# Fitting a minibinder to the helices of HupW

A methionine near the start of a helix marks this site on HupW from Acidithiobacillus. Around it lie aromatic side chains, arginines and short stretches of loop, which a 90-residue minibinder met mainly with its strands. All structures and binding outcomes described here were computed, and none was measured.

Target sequence: MRVVVGCGNLYRRDDGVGITVIQRLRGALDPLSADIALHDAGTSGMDVIFKARDCRQLIIVDACRTGSDPGAVFRLPGSELELPHTPTLTLHDFRWEHALYAGKRLFGERFPERVTVFLVEGTDFGFGDGLTPPVEGAIPAVLAQVKAALAEAEATP

Starting binder: MFEIEKDEEYGVYSVKTGAMTIYAIPVDGEVLFVLEDNDGDMATLDADGDSEDLIESVLLDIAEEFPDDFDLEDVLEFMEESVESFEEEN

Backbone model:
Amino acid sequence: MRVVVGCGNLYRRDDGVGITVIQRLRGALDPLSADIALHDAGTSGMDVIFKARDCRQLIIVDACRTGSDPGAVFRLPGSELELPHTPTLTLHDFRWEHALYAGKRLFGERFPERVTVFLVEGTDFGFGDGLTPPVEGAIPAVLAQVKAALAEAEATP
Amino acid sequence: MFEIEKDEEYGVYSVKTGAMTIYAIPVDGEVLFVLEDNDGDMATLDADGDSEDLIESVLLDIAEEFPDDFDLEDVLEFMEESVESFEEEN
Repeated sequence: MRVVVGCGNLYRRDDGVGITVIQRLRGALDPLSADIALHDAGTSGMDVIFKARDCRQLIIVDACRTGSDPGAVFRLPGSELELPHTPTLTLHDFRWEHALYAGKRLFGERFPERVTVFLVEGTDFGFGDGLTPPVEGAIPAVLAQVKAALAEAEATP
Repeated sequence: MFEIEKDEEYGVYSVKTGAMTIYAIPVDGEVLFVLEDNDGDMATLDADGDSEDLIESVLLDIAEEFPDDFDLEDVLEFMEESVESFEEEN
């Protein structure tokens, strides 16, 4: 089983990009392997971690706010987010350091070895529906990159 | 006031406050606490690695931010009970 998870809040403009990507993948599912599960995790990183147990691949799609160009797409292997020590309380936007640390500690070898985080730079996180134009424009690139990550893992299980 | 839940599939205790969900995660005879608010912001506290003073200071700051939705006494009790329950299992 491989899991692709979209995270965020559809009522917060660009914070809905991860969930939007999942919705678009569901519209294209017939070419995808039956071995792939798509999840809308909302805002809960721990829910993602619980669903990742015994999966051989975890792909996470979320928004970020780093000051880069809106619609920029970042690919981070999960190994770059692994911390050698317990993370402290932070008010940073990057929940995945905490979540992946917890998941690896809780599940050990049952946590997937292949973890990838795709982040899309947002520019508007106010209340409201819909993505800003640069973030909407990034979706085809994100979809292509997610599909490529799935194909890579299929070639090297 | 809080209802403590045990997830028997994952072996994790949790409690929901009005402000956040707090997980007690057993790791090799130790306990890791993960706090997650409703927006998905997260914090972690190591019951064995972090001092009690640091843990209490972090929890006090949260309780001051969410005075109606985060009862410090109940959260401290949850943390104590989850550690005790885990020790009884091992």

Each step made replacements in the parent, the best binder up to that point, and was ranked against it.

## The face around target F50 and R105

Step 1 changed V to I at position 27 and L to F at position 32, on neighboring binder strands. V27 had rested against target R105, and L32 against target Y101 and A102. The variant ranked worse. I27 kept its contact, while F32 touched target H85 and Y101 but left A102, perhaps because a ring fitted that spot less well than leucine.

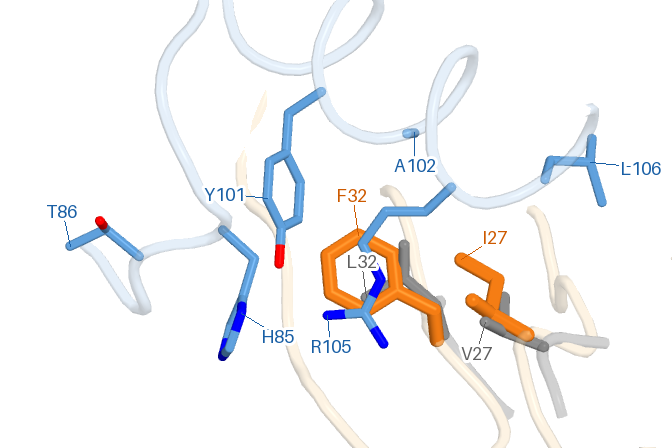
The replacements at binder positions 27 and 32 near target Y101, A102 and R105, with old side chains gray, new ones orange and target residues blue. Each close-up shows one of several predicted models, with close polar atoms joined by dashes; the text goes by what most predictions agree on, which may be fewer bonds.

Step 2 brought Y to F at position 10 and V to D at position 27. Y10, in a loop, had packed against target F50, R53 and F107 and hydrogen-bonded to the F50 backbone, while V27 had touched target R105. This design ranked better and became the parent. F10 kept the packing without the hydrogen bond, and D27 formed a salt bridge with R105, which binder L32 now also touched. The charge pairing plausibly helped, although neither replacement was tested alone.

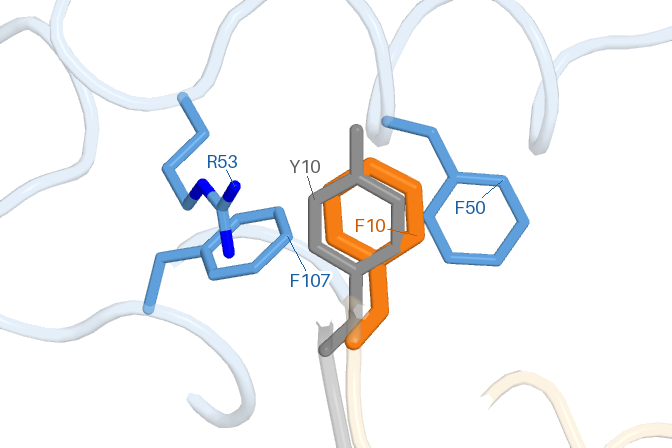
Y to F at binder position 10, beside target F50, R53 and F107.

Step 3 combined F to L at position 10 with L to Q at position 32. F10 had lain against target F50, R53 and F107, and L32 against target Y101, A102 and R105. The result ranked far worse, with no reliable binding arrangement. Shrinking one hydrophobic side chain and making the other polar may have loosened both patches.

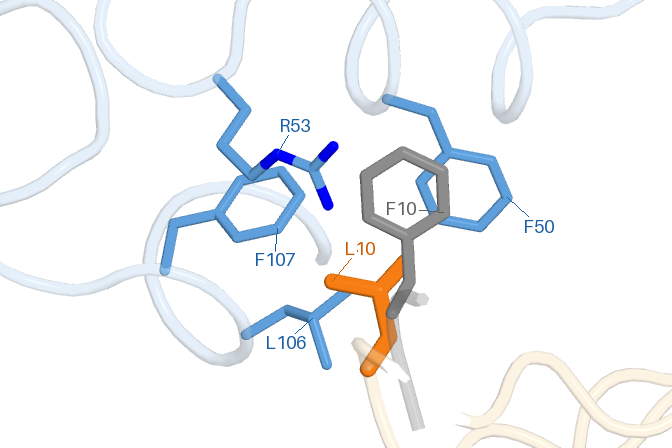
F to L at binder position 10, with target F50, R53, L106 and F107.

## The target loops at S44 and H92

Step 4 paired F to L at position 10, the ring beside target F50, with E to A at position 36. On its strand, E36 had hydrogen-bonded to target S44 and the backbone of G45 and M46. The pair ranked far worse. L10 no longer reached target R53, and A36 made no lasting contact. Backbone NH groups at the start of a helix welcome a carboxylate, so alanine probably left them without a partner.

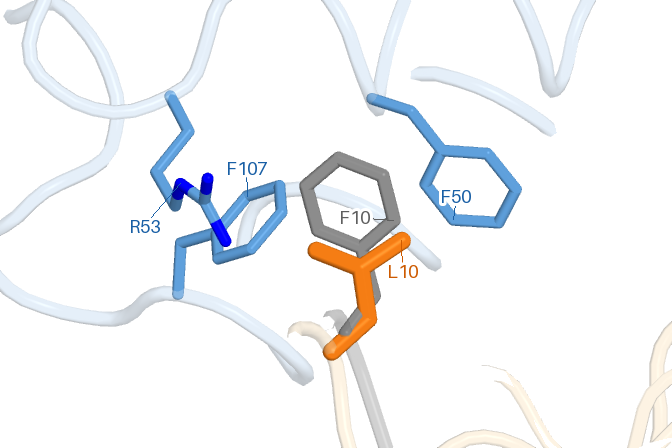
F to L at binder position 10, among target F50, R53 and F107.

In step 5 came L to E at position 32 and D to N at position 41. L32 had occupied the patch by target Y101. D41, on a strand, had touched target L89, T90 and L91 and hydrogen-bonded to the H92 backbone. The variant ranked far worse and could not be placed with confidence. Burying a charge at 32 may have been costly, as may removing one at 41.

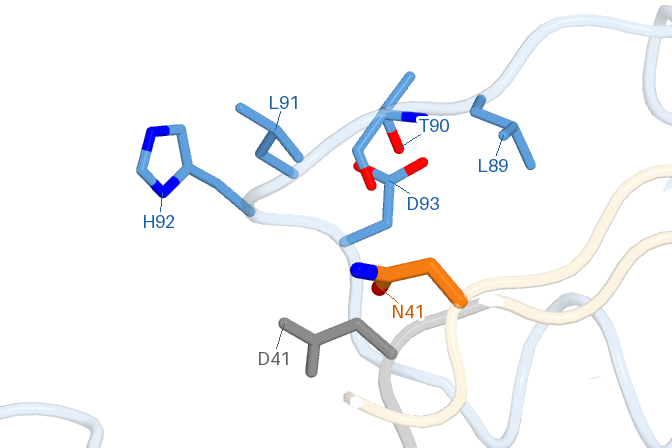
D to N at binder position 41, along target L89 to D93.

Step 6 made E to Y at position 36 and D to E at position 41, where the parent's acids had bonded to the target backbone around G45 and at H92. It ranked far worse, leaving the docking uncertain. Such bonds depend on exact reach, which a bulky ring or a longer acid could have spoiled.

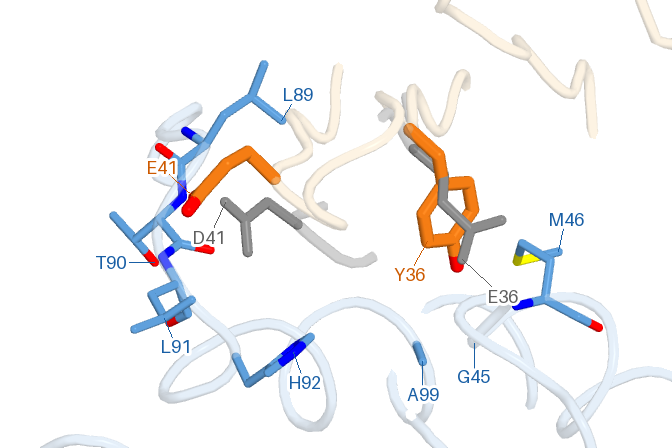
The replacements at binder positions 36 and 41, overlaid on the parent's pose near target G45, M46 and H92.

Step 7 altered binder loops, with E to D at position 9 and N to E at position 38. E9 had formed a salt bridge and a backbone hydrogen bond with target R53, and the N38 backbone had bonded to target T43. The ranking was about the same, so the parent stayed. These interactions all survived, presumably because position 9 remained acidic and position 38 worked through its backbone.

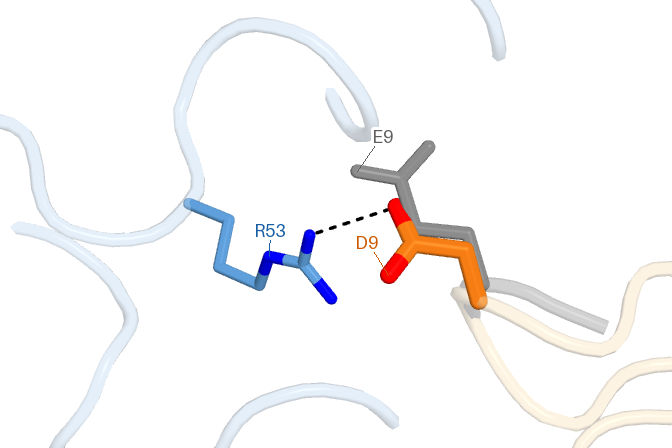
E to D at binder position 9, next to target R53.

Step 8 introduced N to M at position 38, which had bonded to target T43, and D to P at position 41, which had bonded to target H92. This variant ranked far worse. M38 kept its backbone bond, but P41 lay against target G45, R95 and A99, and binder E36 lost its bond to target S44. Proline, which suits strands poorly, may have distorted this part of the binder.

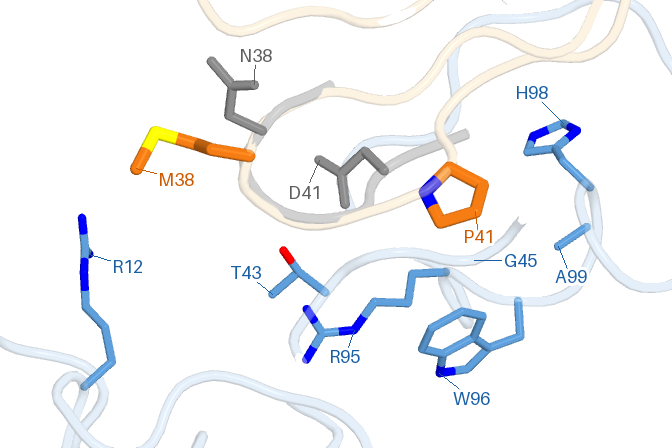
The replacements at binder positions 38 and 41, with target T43, G45, R95 and A99.

## The binder's N-terminal region and the charged rim

Step 9 changed I to V at position 4, in a loop, and S to T at position 14, on a strand. Neither old residue had touched the target consistently. The design ranked better and became the parent. The new residues also stayed clear of the target, while binder E30 gained a salt bridge with target R105 and a few other contacts faded. That bridge had also appeared in step 7 without a gain, so the contacts did not explain the result. Threonine's preference for strands may have steadied the fold.

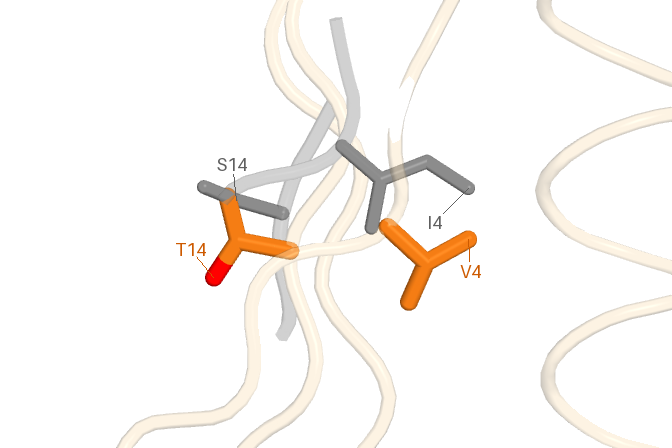
I to V at binder position 4 and S to T at position 14, with no target residue close enough to draw.

Step 10 made E to K at position 9 and E to I at position 30. These glutamates had paired with target R53 and R105, respectively. The design ranked far worse and had no dependable pose. Neither new side chain could form those salt bridges, and lysine would likely have been repelled by R53.

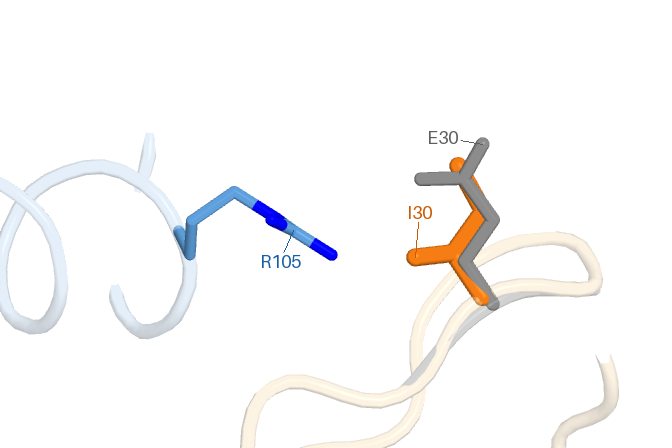
E to I at binder position 30, overlaid on the parent's pose beside target R105.

Step 11 joined F to W at position 10 with A to G at position 43. F10 had sat by target F50, R53 and F107, while A43, on a strand, had only grazed target H98. The variant ranked far worse. The binder shifted, W10 exchanged F50 for target R110, and binder T44 and D46 lost their hydrogen bonds to target H98 and Y101. Tryptophan may have been too large, or glycine too flexible.

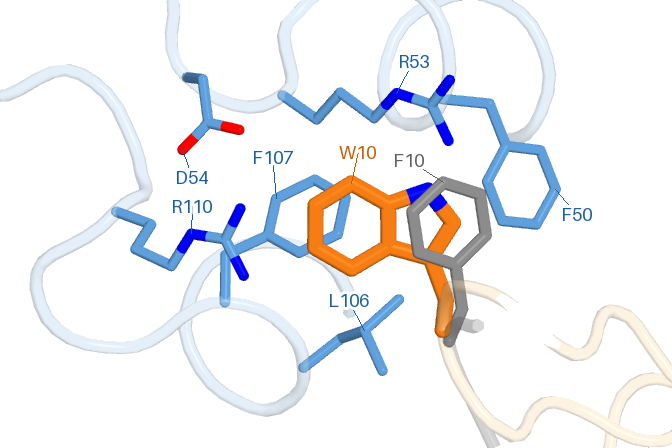
F to W at binder position 10, near target F50, R53, F107 and R110.

## The strand along target H98

Step 12 changed A to Y at position 43 and T to Q at position 44. A43 had brushed target H98, and T44 had both packed against it and hydrogen-bonded to it. These replacements ranked far worse. Y43 found no steady partner, Q44 kept only the packing, and binder D46 lost its bond to target Y101. The short threonine probably placed its polar group more accurately.

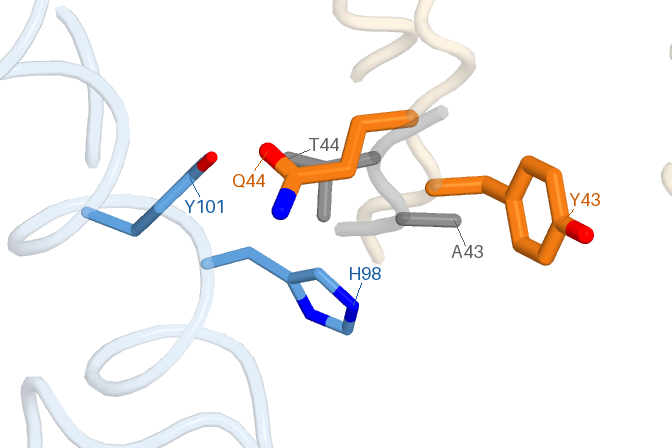
The replacements at binder positions 43 and 44, with target H98 and Y101.

Step 13 brought D to E at position 46 and L to D at position 72. D46 had hydrogen-bonded to target Y101 and paired with R105, whereas L72, in a helix, had made no regular contact. The ranking hardly moved, and the parent was kept. E46 held the salt bridge but traded Y101 for target T86, and D72 bonded to the target L91 backbone. Gains and losses may have cancelled.

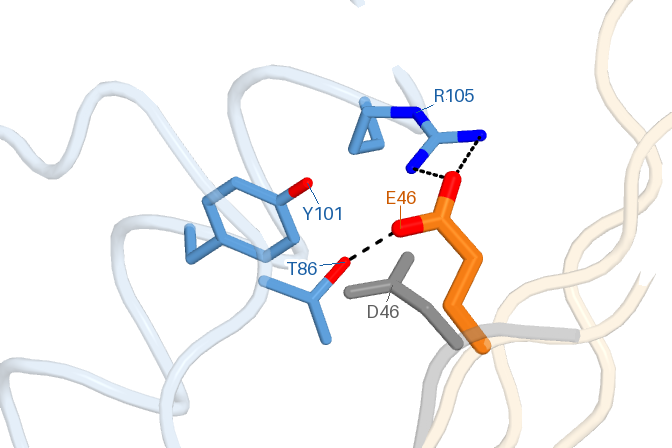
D to E at binder position 46, beside target T86, Y101 and R105.

Step 14 combined E to Q at position 9, the partner of target R53, with M to L at position 42. M42 had nestled among target M46, R95, H98 and A99. The combination ranked far worse. Q9 touched R53 without a salt bridge, and L42 reached only R95 and A99. Both the lost charge and leucine's shorter, branched shape could have contributed.

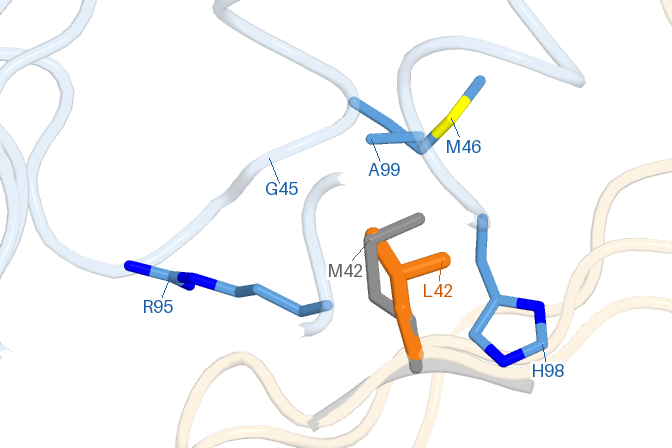
M to L at binder position 42, among target M46, R95, H98 and A99.

Step 15 made E to M at position 30, which had paired with target R105, and G to Q at position 40, which had skimmed target T43 and R95. It ranked level with the parent and was not kept. M30 only grazed R105, while Q40 hydrogen-bonded to target D15 and R95. Either these bonds offset the loss, or the E30 bridge mattered little.

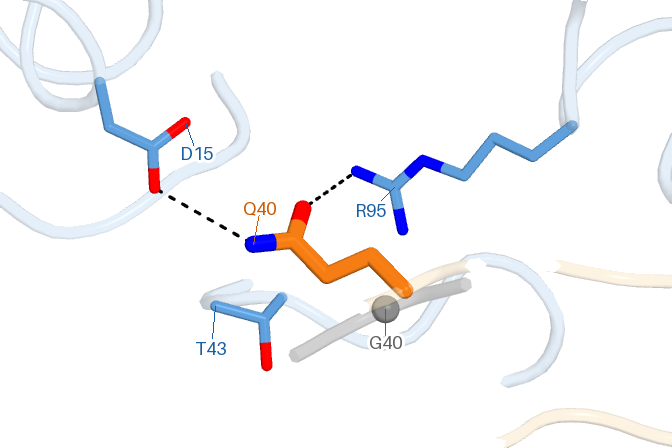
G to Q at binder position 40, with target D15, T43 and R95.

Step 16 changed E to R at position 30, beside target R105, and M to F at position 42, in the pocket by target M46. The variant ranked far worse. R30 put a positive charge near R105, and F42 lay against target T86, H92 and H98 as the binder shifted. Charge repulsion and a rigid ring in methionine's place were both plausible causes.

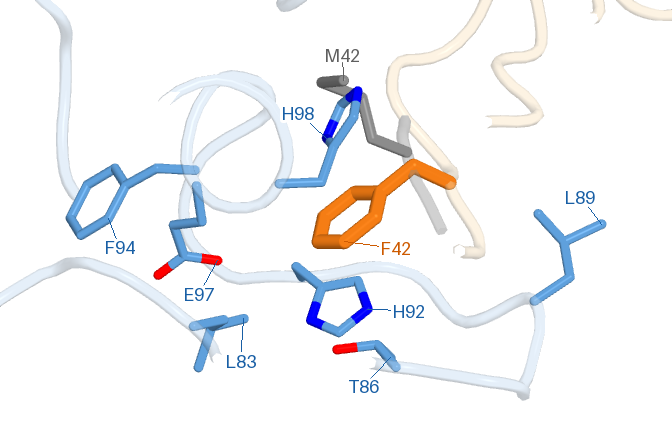
M to F at binder position 42, near target T86, H92 and H98.

## The whole interface

The best design came from step 9 and ranked far better than the start, with a confidently predicted interface. It carried V4, F10, T14 and D27.

Final binder: MFEVEKDEEFGVYTVKTGAMTIYAIPDDGEVLFVLEDNDGDMATLDADGDSEDLIESVLLDIAEEFPDDFDLEDVLEFMEESVESFEEEN

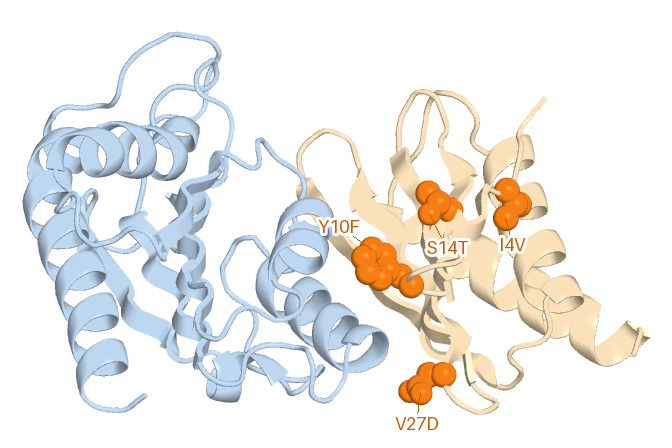
The final complex, with the target pale blue, the binder pale orange and side chains that differ from the start as orange spheres.

Because replacements came in pairs, the preference at any single position remained an inference. The predictions favored a hydrophobic center: binder F10 against target F50 and F107, L32 against Y101 and A102, and a flexible M42 between M46 and H98. Binder V12, Y23, I25 and V34 completed this packing but were never varied.

Around that center, the predictions favored binder E36 at the start of the target M46 helix, T44 at target H98, and retaining D41. Acids suited the rim, at binder position 9 for target R53 and at 27 and 46 for target R105. Aspartate and glutamate both served at 9 and 46, and the acid at 30 appeared less essential.

The changes to avoid, judging by the lower-ranked pairs, were positive charges facing these arginines, polar or aromatic residues at 32, leucine or tryptophan at 10, branched or ring-bearing residues at 42, and glycine or proline replacements in the strand along target H98.